# Designing an antibody against a phage head-tail adaptor

A tryptophan on a β-strand, sharing its patch of surface with several arginines, was the most distinctive residue of this binding site. It belonged to a putative SPP1-family phage head-tail adaptor from Alphaproteobacteria, and the binder was an antibody Fv. All structures and mutation effects described here came from computation, not from experiment.

Target sequence: MTAGKLDRRALFQSPVSGDDGYGNQVTGEWKDEFTRWAGALFLKGGEAVLASRLEGKQPVVVTVRADSDTARITPEWRCAIDGRNYNIREIPRRSDNRLYLEFLAESGVAI

Starting antibody: VH: QVQLVESGGGVVQPGRSLRLSCAASGFTVSEYAMHWVRQAPGKGLEWVAVIFRYGNTTYSVDSVKGRFTISRDNSKNTLFLQMNSLRAEDTAVYYCAKDDGEDMDPGAMDVWGQGTTVTVSS VL: QSVLTQPPSVSAAPGQKVTISCSGSSSNIGSDLVSWYQQLPGTAPKLLIYDDIKRPSGIPDRFSGSKSGTSTTLGITGLQTGDEADYYCGTWDNRIDELVFGGGTKLTVL

Here is the predicted structure of the unmutated complex.
């Protein structure tokens, strides 16, 4: 995938903390932050990638344009691409030309 | 020799349906996002809908949601716009356009047809 | 009431320079790449500028694009009578998930 092939829509979501009314901290709700065009490189090979797939997960490298909204993405967030949720696994890093952010994300294997 | 040719326009009464076709040549329609854009008489361009090459995900302008459906038939290399419950404000020239697929934005609409005219009147 | 705002008309003499502005917001011009289209009278639109600043093959370098913040500008130098047309900016809007065009600018070459 190249930086000029951002051909998927990604919805970025941040976790929302909650309370179950009994004083317990509850998570599992997601706040919609923004949507962006994204590139997705579905990874194969390598020990870490293979181990992830054996657990039924699909690692993907996601690419978005760097802007003031995408700069707020953290590893606590997730993104939805093609109807599937991917948990973000690293702090996004800038591309060599500094115009893009790239990061690893994971979800279950699609059938 | 990349070319798009729209057809299926005509005069119809409000509430009726019409299906537009866009025949593509010189490229494979399934390899690119494809758009419909319309232009009412004397007015500017209004984007109508897009179909993406991956997953056949579609988006459309709010005013046509639930009434218009963009689709394609890859075996015929043809894009379609099914227009139901037509209204007078849908009167326009309808263009199909090919996205280059390199970027996220409409600047990649690098090939346009010459348009087909839809007139909705009683 | 276009999401992107363009002046309705601009004019200049042959050989001169003109600029056409397009103003939007952080959800469109501020976060996505801008394209410019030329529409000659009675014809389909033609891509003039993409990716904010790039010209497709066949578009002369007297056409240029620029972007600052949430505004973008089409520049045309060495105006010719054949440049008389409507010009549209367009980009994706990430808030409403729609492609949006400006209202168009009619260029008159006097």
């Amino acid at each position: 995938m190249t930086a000029g092939k951002l051909d998927r829509r990604a919805l970025f979501q941040s976790p929302v903390s909650g309370d179950d009314g009994y004083g317990n901290q509850v998570t599992g709700e997601w706040k919609d932050e923004f949507t962006r065009w994204a590139g997705a490189l579905f990874l194969k090979g390598g020990e870490a990638v293979l181990a992830s797939r054996l657990e039924g997960k699909q690692p993907v490298v996601v690419t978005v344009r760097a802007d003031s909204d995408t700069a707020r993405i953290t590893p606590e967030w997730r993104c939805a691409i093609d109807g599937r949720n991917y948990n973000i696994r690293e702090i996004p890093r800038r591309s060599d030309n500094r115009l893009y952010l790239e990061f690893l994300a994971e979800s279950g294997v699609a059938i | 020799q990349v070319q798009l040719v729209e057809s299926g326009g005509g005069v119809v009464q409000p509430g009726r349906s019409l299906r537009l076709s866009c025949a593509a040549s010189g490229f494979t329609v399934s390899e690119y996002a494809m758009h419909w854009v319309r232009q009412a008489p004397g007015k500017g361009l209004e984007w109508v809908a897009v179909i993406f090459r991956y997953g056949n995900t579609t988006y459309s302008v709010d005013s046509v949601k639930g009434r218009f459906t963009i689709s394609r038939d890859n075996s015929k290399n043809t894009l379609f716009l099914q227009m139901n419950s037509l209204r007078a404000e849908d009167t326009a020239v309808y263009y199909c356009a090919k996205d280059d697929g390199e970027d996220m934005d409409p600047g990649a609409m690098d090939v346009w047809g010459q348009g087909t005219t839809v007139t909705v009147s009683s | 009431q276009s999401v992107l705002t363009q002046p309705p008309s601009v004019s200049a003499a042959p050989g001169q320079k003109v600029t056409i502005s397009c103003s939007g917001s952080s959800s469109n011009i501020g976060s996505d790449l801008v394209s410019w289209y030329q529409q000659l009278p009675g014809t389909a639109p033609k891509l003039l500028i993409y990716d904010d600043i790039k010209r497709p093959s066949g578009i002369p370098d007297r056409f240029s694009g620029s972007k600052s913040g949430t505004s973008t500008t089409l520049g045309i130098t060495g105006l010719q009578t054949g440049d008389e047309a409507d010009y549209y900016c367009g980009t994706w809007d990430n808030r409403i998930d729609e492609l949006v065009f400006g209202g168009g600018t009619k260029l008159t070459v006097l």

Antibody residues carry the prefix H: for the heavy chain or L: for the light chain, and residues without a prefix belong to the target. Numbering runs sequentially along each chain and follows no antibody scheme.

In the starting model, CDR-H2 laid H:Phe52 against Trp37, H:Tyr54 against Asp7 and Arg8, and H:Tyr59 against Arg9. H:Arg53 formed a salt bridge with Asp7 but also lay near the positive charge of Lys5. In CDR-L3, L:Trp92 rested on Arg9 and Trp37, L:Asp97 formed a salt bridge with Arg9, and L:Asn94 hydrogen-bonded to Arg9 while touching Thr35 and Arg36. L:Leu33 of CDR-L1 leaned on Arg65.

Each step was made from, and compared with, the best design so far, called the reference.

## 1. H:A108S

The mutation H:A108S left predicted affinity essentially unchanged. Neither alanine nor serine at this CDR-H3 position kept a lasting contact with the target, so the added hydroxyl apparently had no partner there. Nearby, H:Asp105 came to rest on Trp37, without evident benefit. The starting design remained the reference.

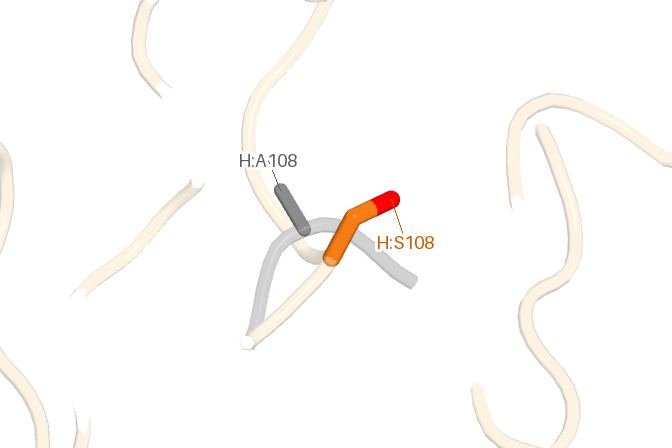
The site of H:A108S, with the old side chain in gray and the new one in orange; target residues, otherwise blue, are too distant to appear. These views use one predicted model apiece and draw its polar contacts as dashes; a bond that most other predictions lack is treated as absent in the text.

## 2. L:N94L

With L:N94L, predicted binding was much weaker, and the mutation was dropped. The asparagine had hydrogen-bonded to Arg9 and lain against Thr35 and Arg36, whereas the leucine variant could not be placed reliably on the target. Leucine is similar in size but has no polar group in its side chain, so loss of the bond to Arg9 was a plausible cause.

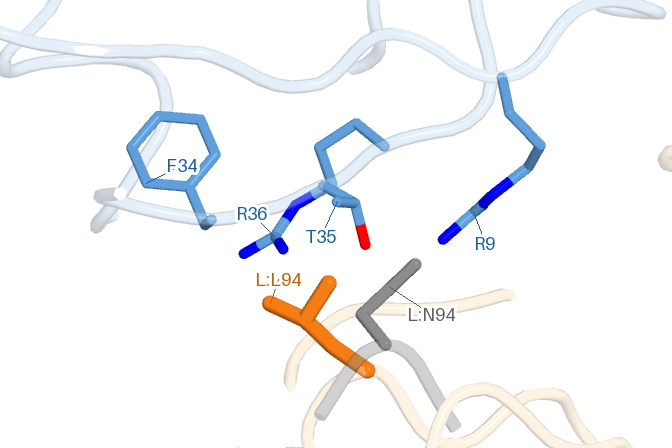
L:N94L laid onto the earlier design's pose, with target residues Arg9, Phe34, Thr35 and Arg36.

## 3. H:D103S

H:D103S made the modelled interaction stronger, and this variant became the reference. The CDR-H3 aspartate had only grazed Gly4 and Leu6, while the serine made a backbone hydrogen bond with Lys5. Its neighbours engaged too: H:Met104 formed a backbone-to-backbone hydrogen bond with Leu6, H:Asp105 settled on Trp37, and H:Pro106 on Asp7. The close approach of like charges between H:Arg53 and Lys5 disappeared.

A small, neutral residue probably let CDR-H3 lie closer along the target's N-terminal loop. An acid near a lysine may look attractive, but this one had formed no salt bridge.

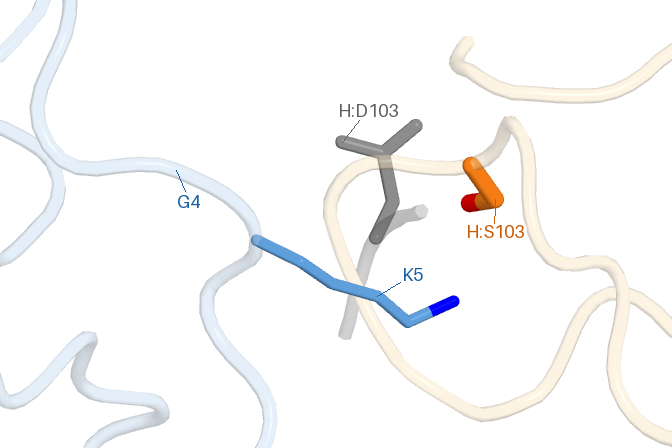
H:D103S beside target residues Gly4 and Lys5.

## 4. H:D100Y and L:N94Q

Predicted affinity decreased when H:D100Y and L:N94Q were made together, and neither was kept. In CDR-H3, the tyrosine retained the aspartate's backbone hydrogen bond with Lys5. In CDR-L3, the glutamine bonded to Arg9 and touched Arg36, as the asparagine had. H:Ser103 even gained a hydrogen bond to Lys5.

The contacts therefore did not explain the decline. Removing a negative charge near a basic surface may have mattered, as may lengthening the amide side chain, but the two effects could not be separated.

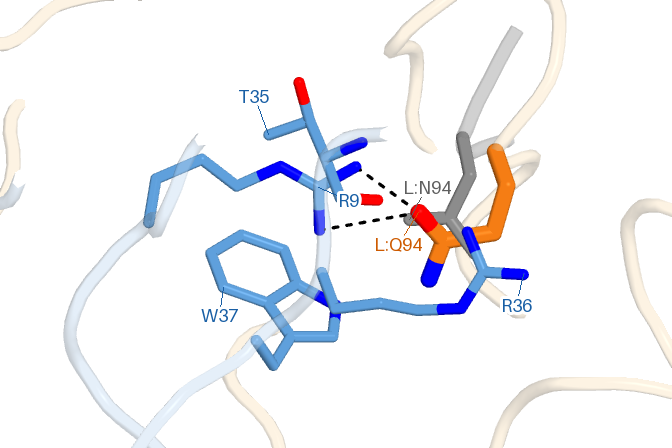
L:N94Q with target residues Arg9, Thr35, Arg36 and Trp37.

## 5. L:N94R

The L:N94R variant was expected to be a much weaker binder, so the reference stood. The asparagine had engaged Arg9 and Arg36, but with arginine no dependable bound arrangement emerged. A long, positive side chain would probably be both crowded and repelled beside these target arginines.

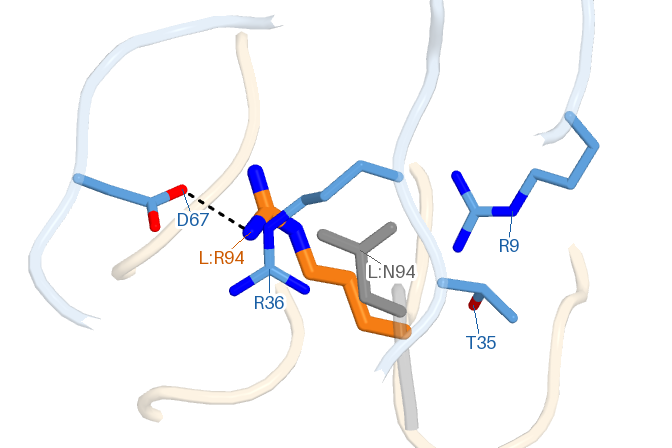
L:N94R with target residues Arg9, Thr35, Arg36 and Asp67.

## 6. L:N94Y

L:N94Y sharply decreased predicted affinity and was discarded. The model gave no trustworthy placement, so it could not show what became of the asparagine's contacts with Arg9 and Arg36. Tyrosine can form hydrogen bonds, but its hydroxyl sits at the far end of a bulky ring. Taken with leucine and arginine, it suggested that this position needed both a short reach and a hydrogen-bond acceptor.

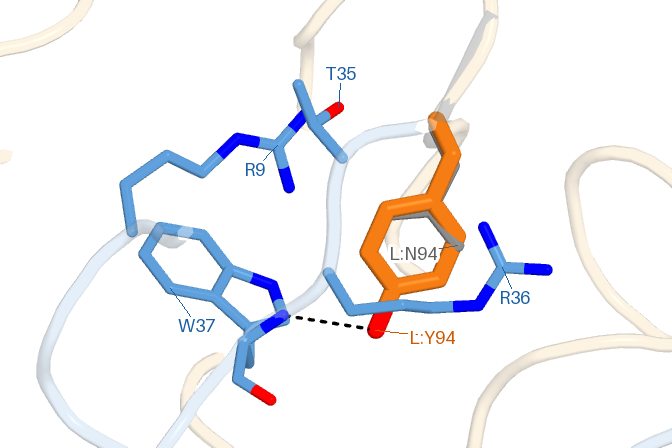
L:N94Y among target residues Arg9, Thr35, Arg36 and Trp37.

## 7. L:S31T

Predicted binding was stronger with L:S31T, which joined H:D103S in the reference. Serine and threonine at this CDR-L1 position made the same backbone hydrogen bond with Arg65. Elsewhere, H:Gly101 gained a backbone hydrogen bond with Lys5, and L:Asn94 lost its contact with Arg36.

Threonine keeps the hydroxyl and adds a methyl group, and its branching restricts local motion. It may have steadied the loop, although the residue's own contacts offered no clear explanation.

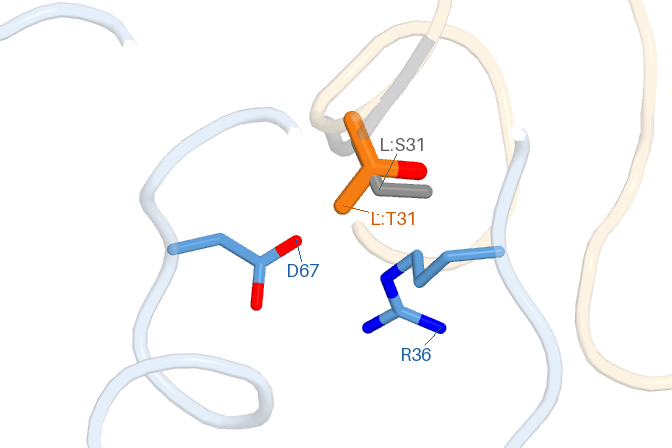
L:S31T near target residues Arg36 and Asp67.

## 8. H:G101E and L:D97I

The pair H:G101E and L:D97I weakened the modelled interaction and was not carried forward. The glycine's backbone hydrogen bond with Lys5 gave way to a glancing contact from the glutamate. In CDR-L3, the aspartate's salt bridge with Arg9 vanished, and the isoleucine merely brushed Thr35. H:Phe52 also lost a contact with Arg9 that it had in the reference.

Lys5 found other partners, forming a salt bridge with H:Asp99, a backbone hydrogen bond with H:Asp100 and a hydrogen bond with H:Ser103. The losses around Arg9 plausibly outweighed these gains, though neither mutation was tested alone.

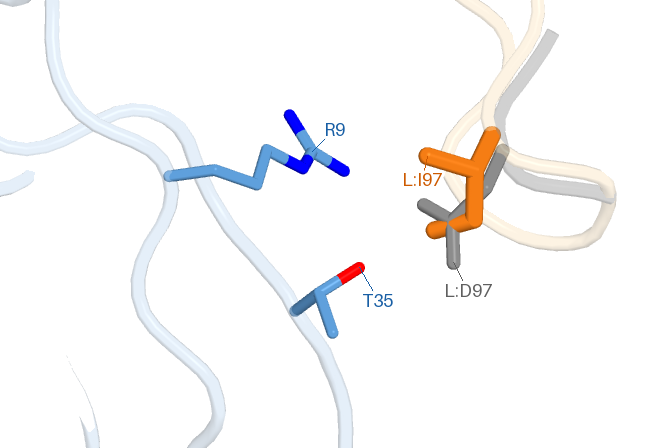
L:D97I with target residues Arg9 and Thr35.

## 9. L:W92I

After L:W92I, predicted binding was far weaker, and the tryptophan was retained. Its ring had rested against Arg9 and Trp37, whereas the isoleucine variant found no convincing position on the target. An indole offers a broad, flat face that suits both arginine and aromatic neighbours. A smaller, branched side chain probably could not replace that surface, despite being hydrophobic.

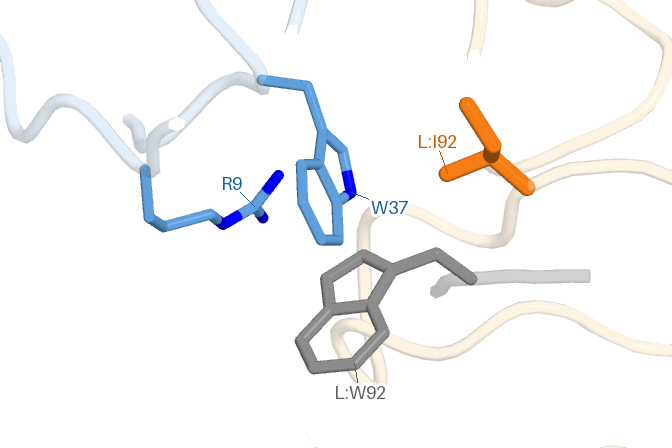
L:W92I with target residues Arg9 and Trp37.

## 10. L:W92F

L:W92F also produced a large decrease in predicted affinity, leaving the reference as it was. The bound geometry was too uncertain to tell whether phenylalanine could take over the contacts with Arg9 and Trp37. An aromatic ring alone was evidently insufficient, which pointed to the size and shape of the indole.

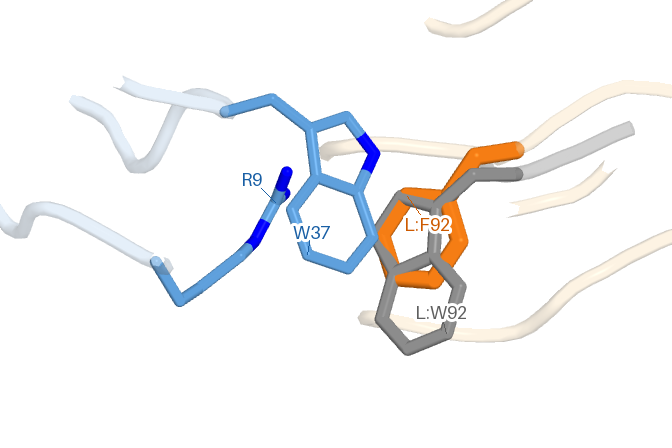
L:W92F beside target residues Arg9 and Trp37.

## 11. H:F52M and H:D105Q

Together, H:F52M and H:D105Q increased predicted affinity, and both entered the reference. In CDR-H2, the phenylalanine had lain against Arg9 and Trp37, while the methionine lay against Asp7 and Trp37. In CDR-H3, the glutamine stayed on Trp37 but gave up the salt bridge that the aspartate had made with Arg65.

Around them, H:Arg53 regained its salt bridge with Asp7, and L:Thr31 came against Arg36. A backbone hydrogen bond with Lys5 passed from H:Gly101 to H:Asp100. The flexible methionine and the neutral glutamine may have fitted better around Trp37, but neither could be credited individually. Losing a salt bridge had not prevented an overall gain.

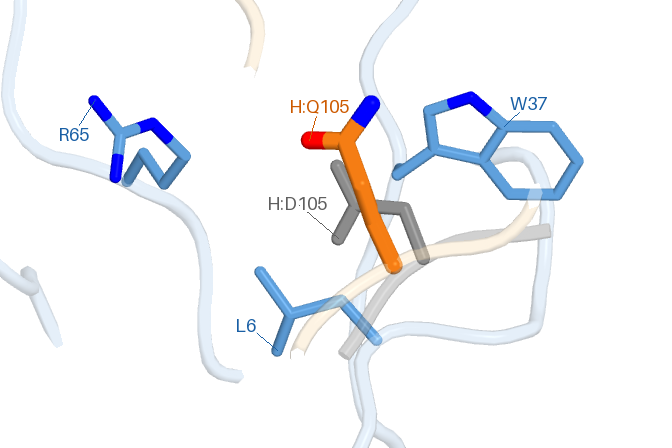
H:D105Q with target residues Leu6, Trp37 and Arg65.

## 12. L:N94L

Made on the updated reference, L:N94L again left the modelled interaction much weaker and was rejected. This time the complex could be examined: the leucine touched Arg36, but the hydrogen bond to Arg9 was gone. H:Ser103 lost its backbone bond with Lys5, and L:Thr31 lost contact with Arg36 and Asp67.

Arg65 gained a hydrogen bond with H:Gln105 and a salt bridge with L:Asp32, which did not compensate. The same outcome in two backgrounds supported the inference that the asparagine's bond to Arg9 mattered.

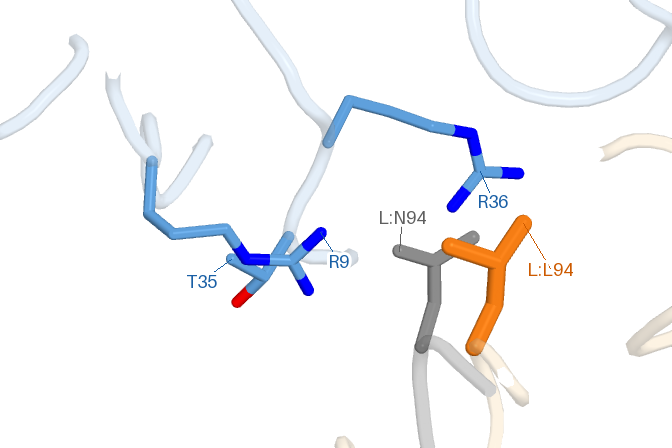
L:N94L with target residues Arg9, Thr35 and Arg36.

## 13. L:W92E

The antibody carrying L:W92E was expected to be a far weaker binder and was set aside. Like the tryptophan, the glutamate touched Arg9 and Trp37, and it added a salt bridge with Arg9. Arg65 again picked up H:Gln105 and L:Asp32. However, H:Arg53 lost its salt bridge with Asp7, and Lys5 lost backbone bonds with H:Asp100 and H:Ser103 while gaining such a bond with H:Gly101.

Complementary charge thus failed to replace the large ring. As with isoleucine and phenylalanine, the likely deficit was the indole's broad surface, which may also have helped to position the heavy-chain loops.

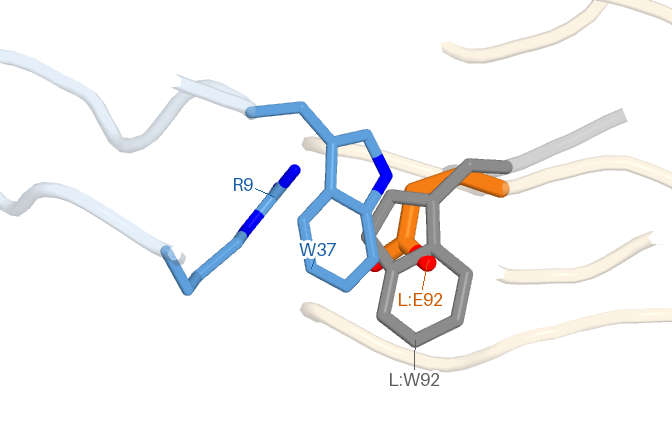
L:W92E with target residues Arg9 and Trp37.

## 14. H:M104S

H:M104S made no appreciable difference to predicted binding, so the methionine stayed. Both residues formed the backbone-to-backbone hydrogen bond with Leu6, suggesting that this CDR-H3 position worked mainly through its main chain. H:Ser103 gained a hydrogen bond to Lys5, and Arg65 engaged H:Gln105 and L:Asp32 while no longer lying near the like charge of framework residue L:Lys67. These changes looked favorable but brought no clear gain.

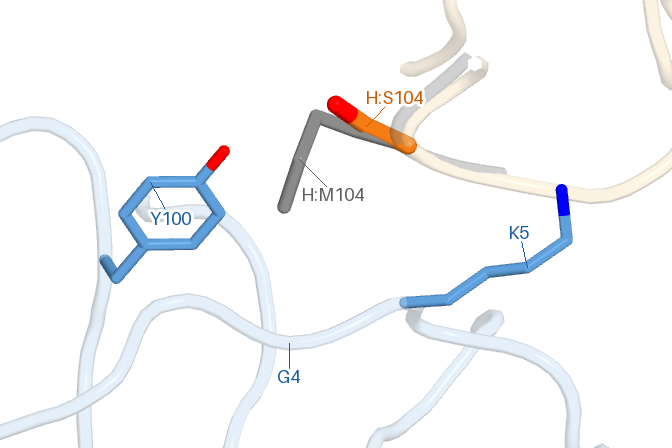
H:M104S with target residues Gly4, Lys5 and Tyr100.

## The resulting design and what the target favored

The best design was the reference from step 11, carrying H:F52M, H:D103S, H:D105Q and L:S31T. Its predicted binding was much stronger than that of the starting antibody, and its interface was modelled with confidence.

Final antibody: VH: QVQLVESGGGVVQPGRSLRLSCAASGFTVSEYAMHWVRQAPGKGLEWVAVIMRYGNTTYSVDSVKGRFTISRDNSKNTLFLQMNSLRAEDTAVYYCAKDDGESMQPGAMDVWGQGTTVTVSS VL: QSVLTQPPSVSAAPGQKVTISCSGSSSNIGTDLVSWYQQLPGTAPKLLIYDDIKRPSGIPDRFSGSKSGTSTTLGITGLQTGDEADYYCGTWDNRIDELVFGGGTKLTVL

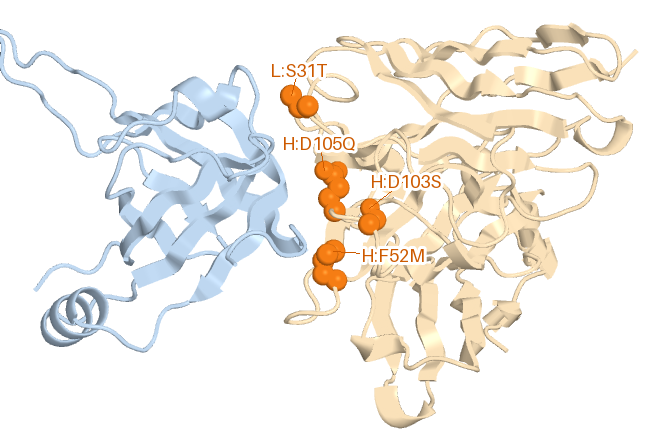
The whole final complex, with the target in pale blue, the antibody in pale orange and the side chains that differ from the start as orange spheres.

Above all, the predictions favored a close fit around Arg9 and Trp37. This meant the large indole of L:Trp92 against both and the short amide of L:Asn94 bonded to Arg9. The acid of L:Asp97 probably helped, though it was changed only as part of a pair. H:Met52 and H:Gln105 were favored together beside Trp37, and threonine was preferred to serine at L:31.

Along the target's Lys5 and Leu6, the predictions favored backbone hydrogen bonds from CDR-H3, with a small, neutral residue at H:103. Serine was tolerated at H:104 and H:108 but added nothing evident. The changes to avoid were smaller side chains at L:92 and hydrophobic, bulky or positive ones at L:94. Although the site was rich in arginine, extra salt bridges did not rescue predicted affinity once that tryptophan or asparagine was gone.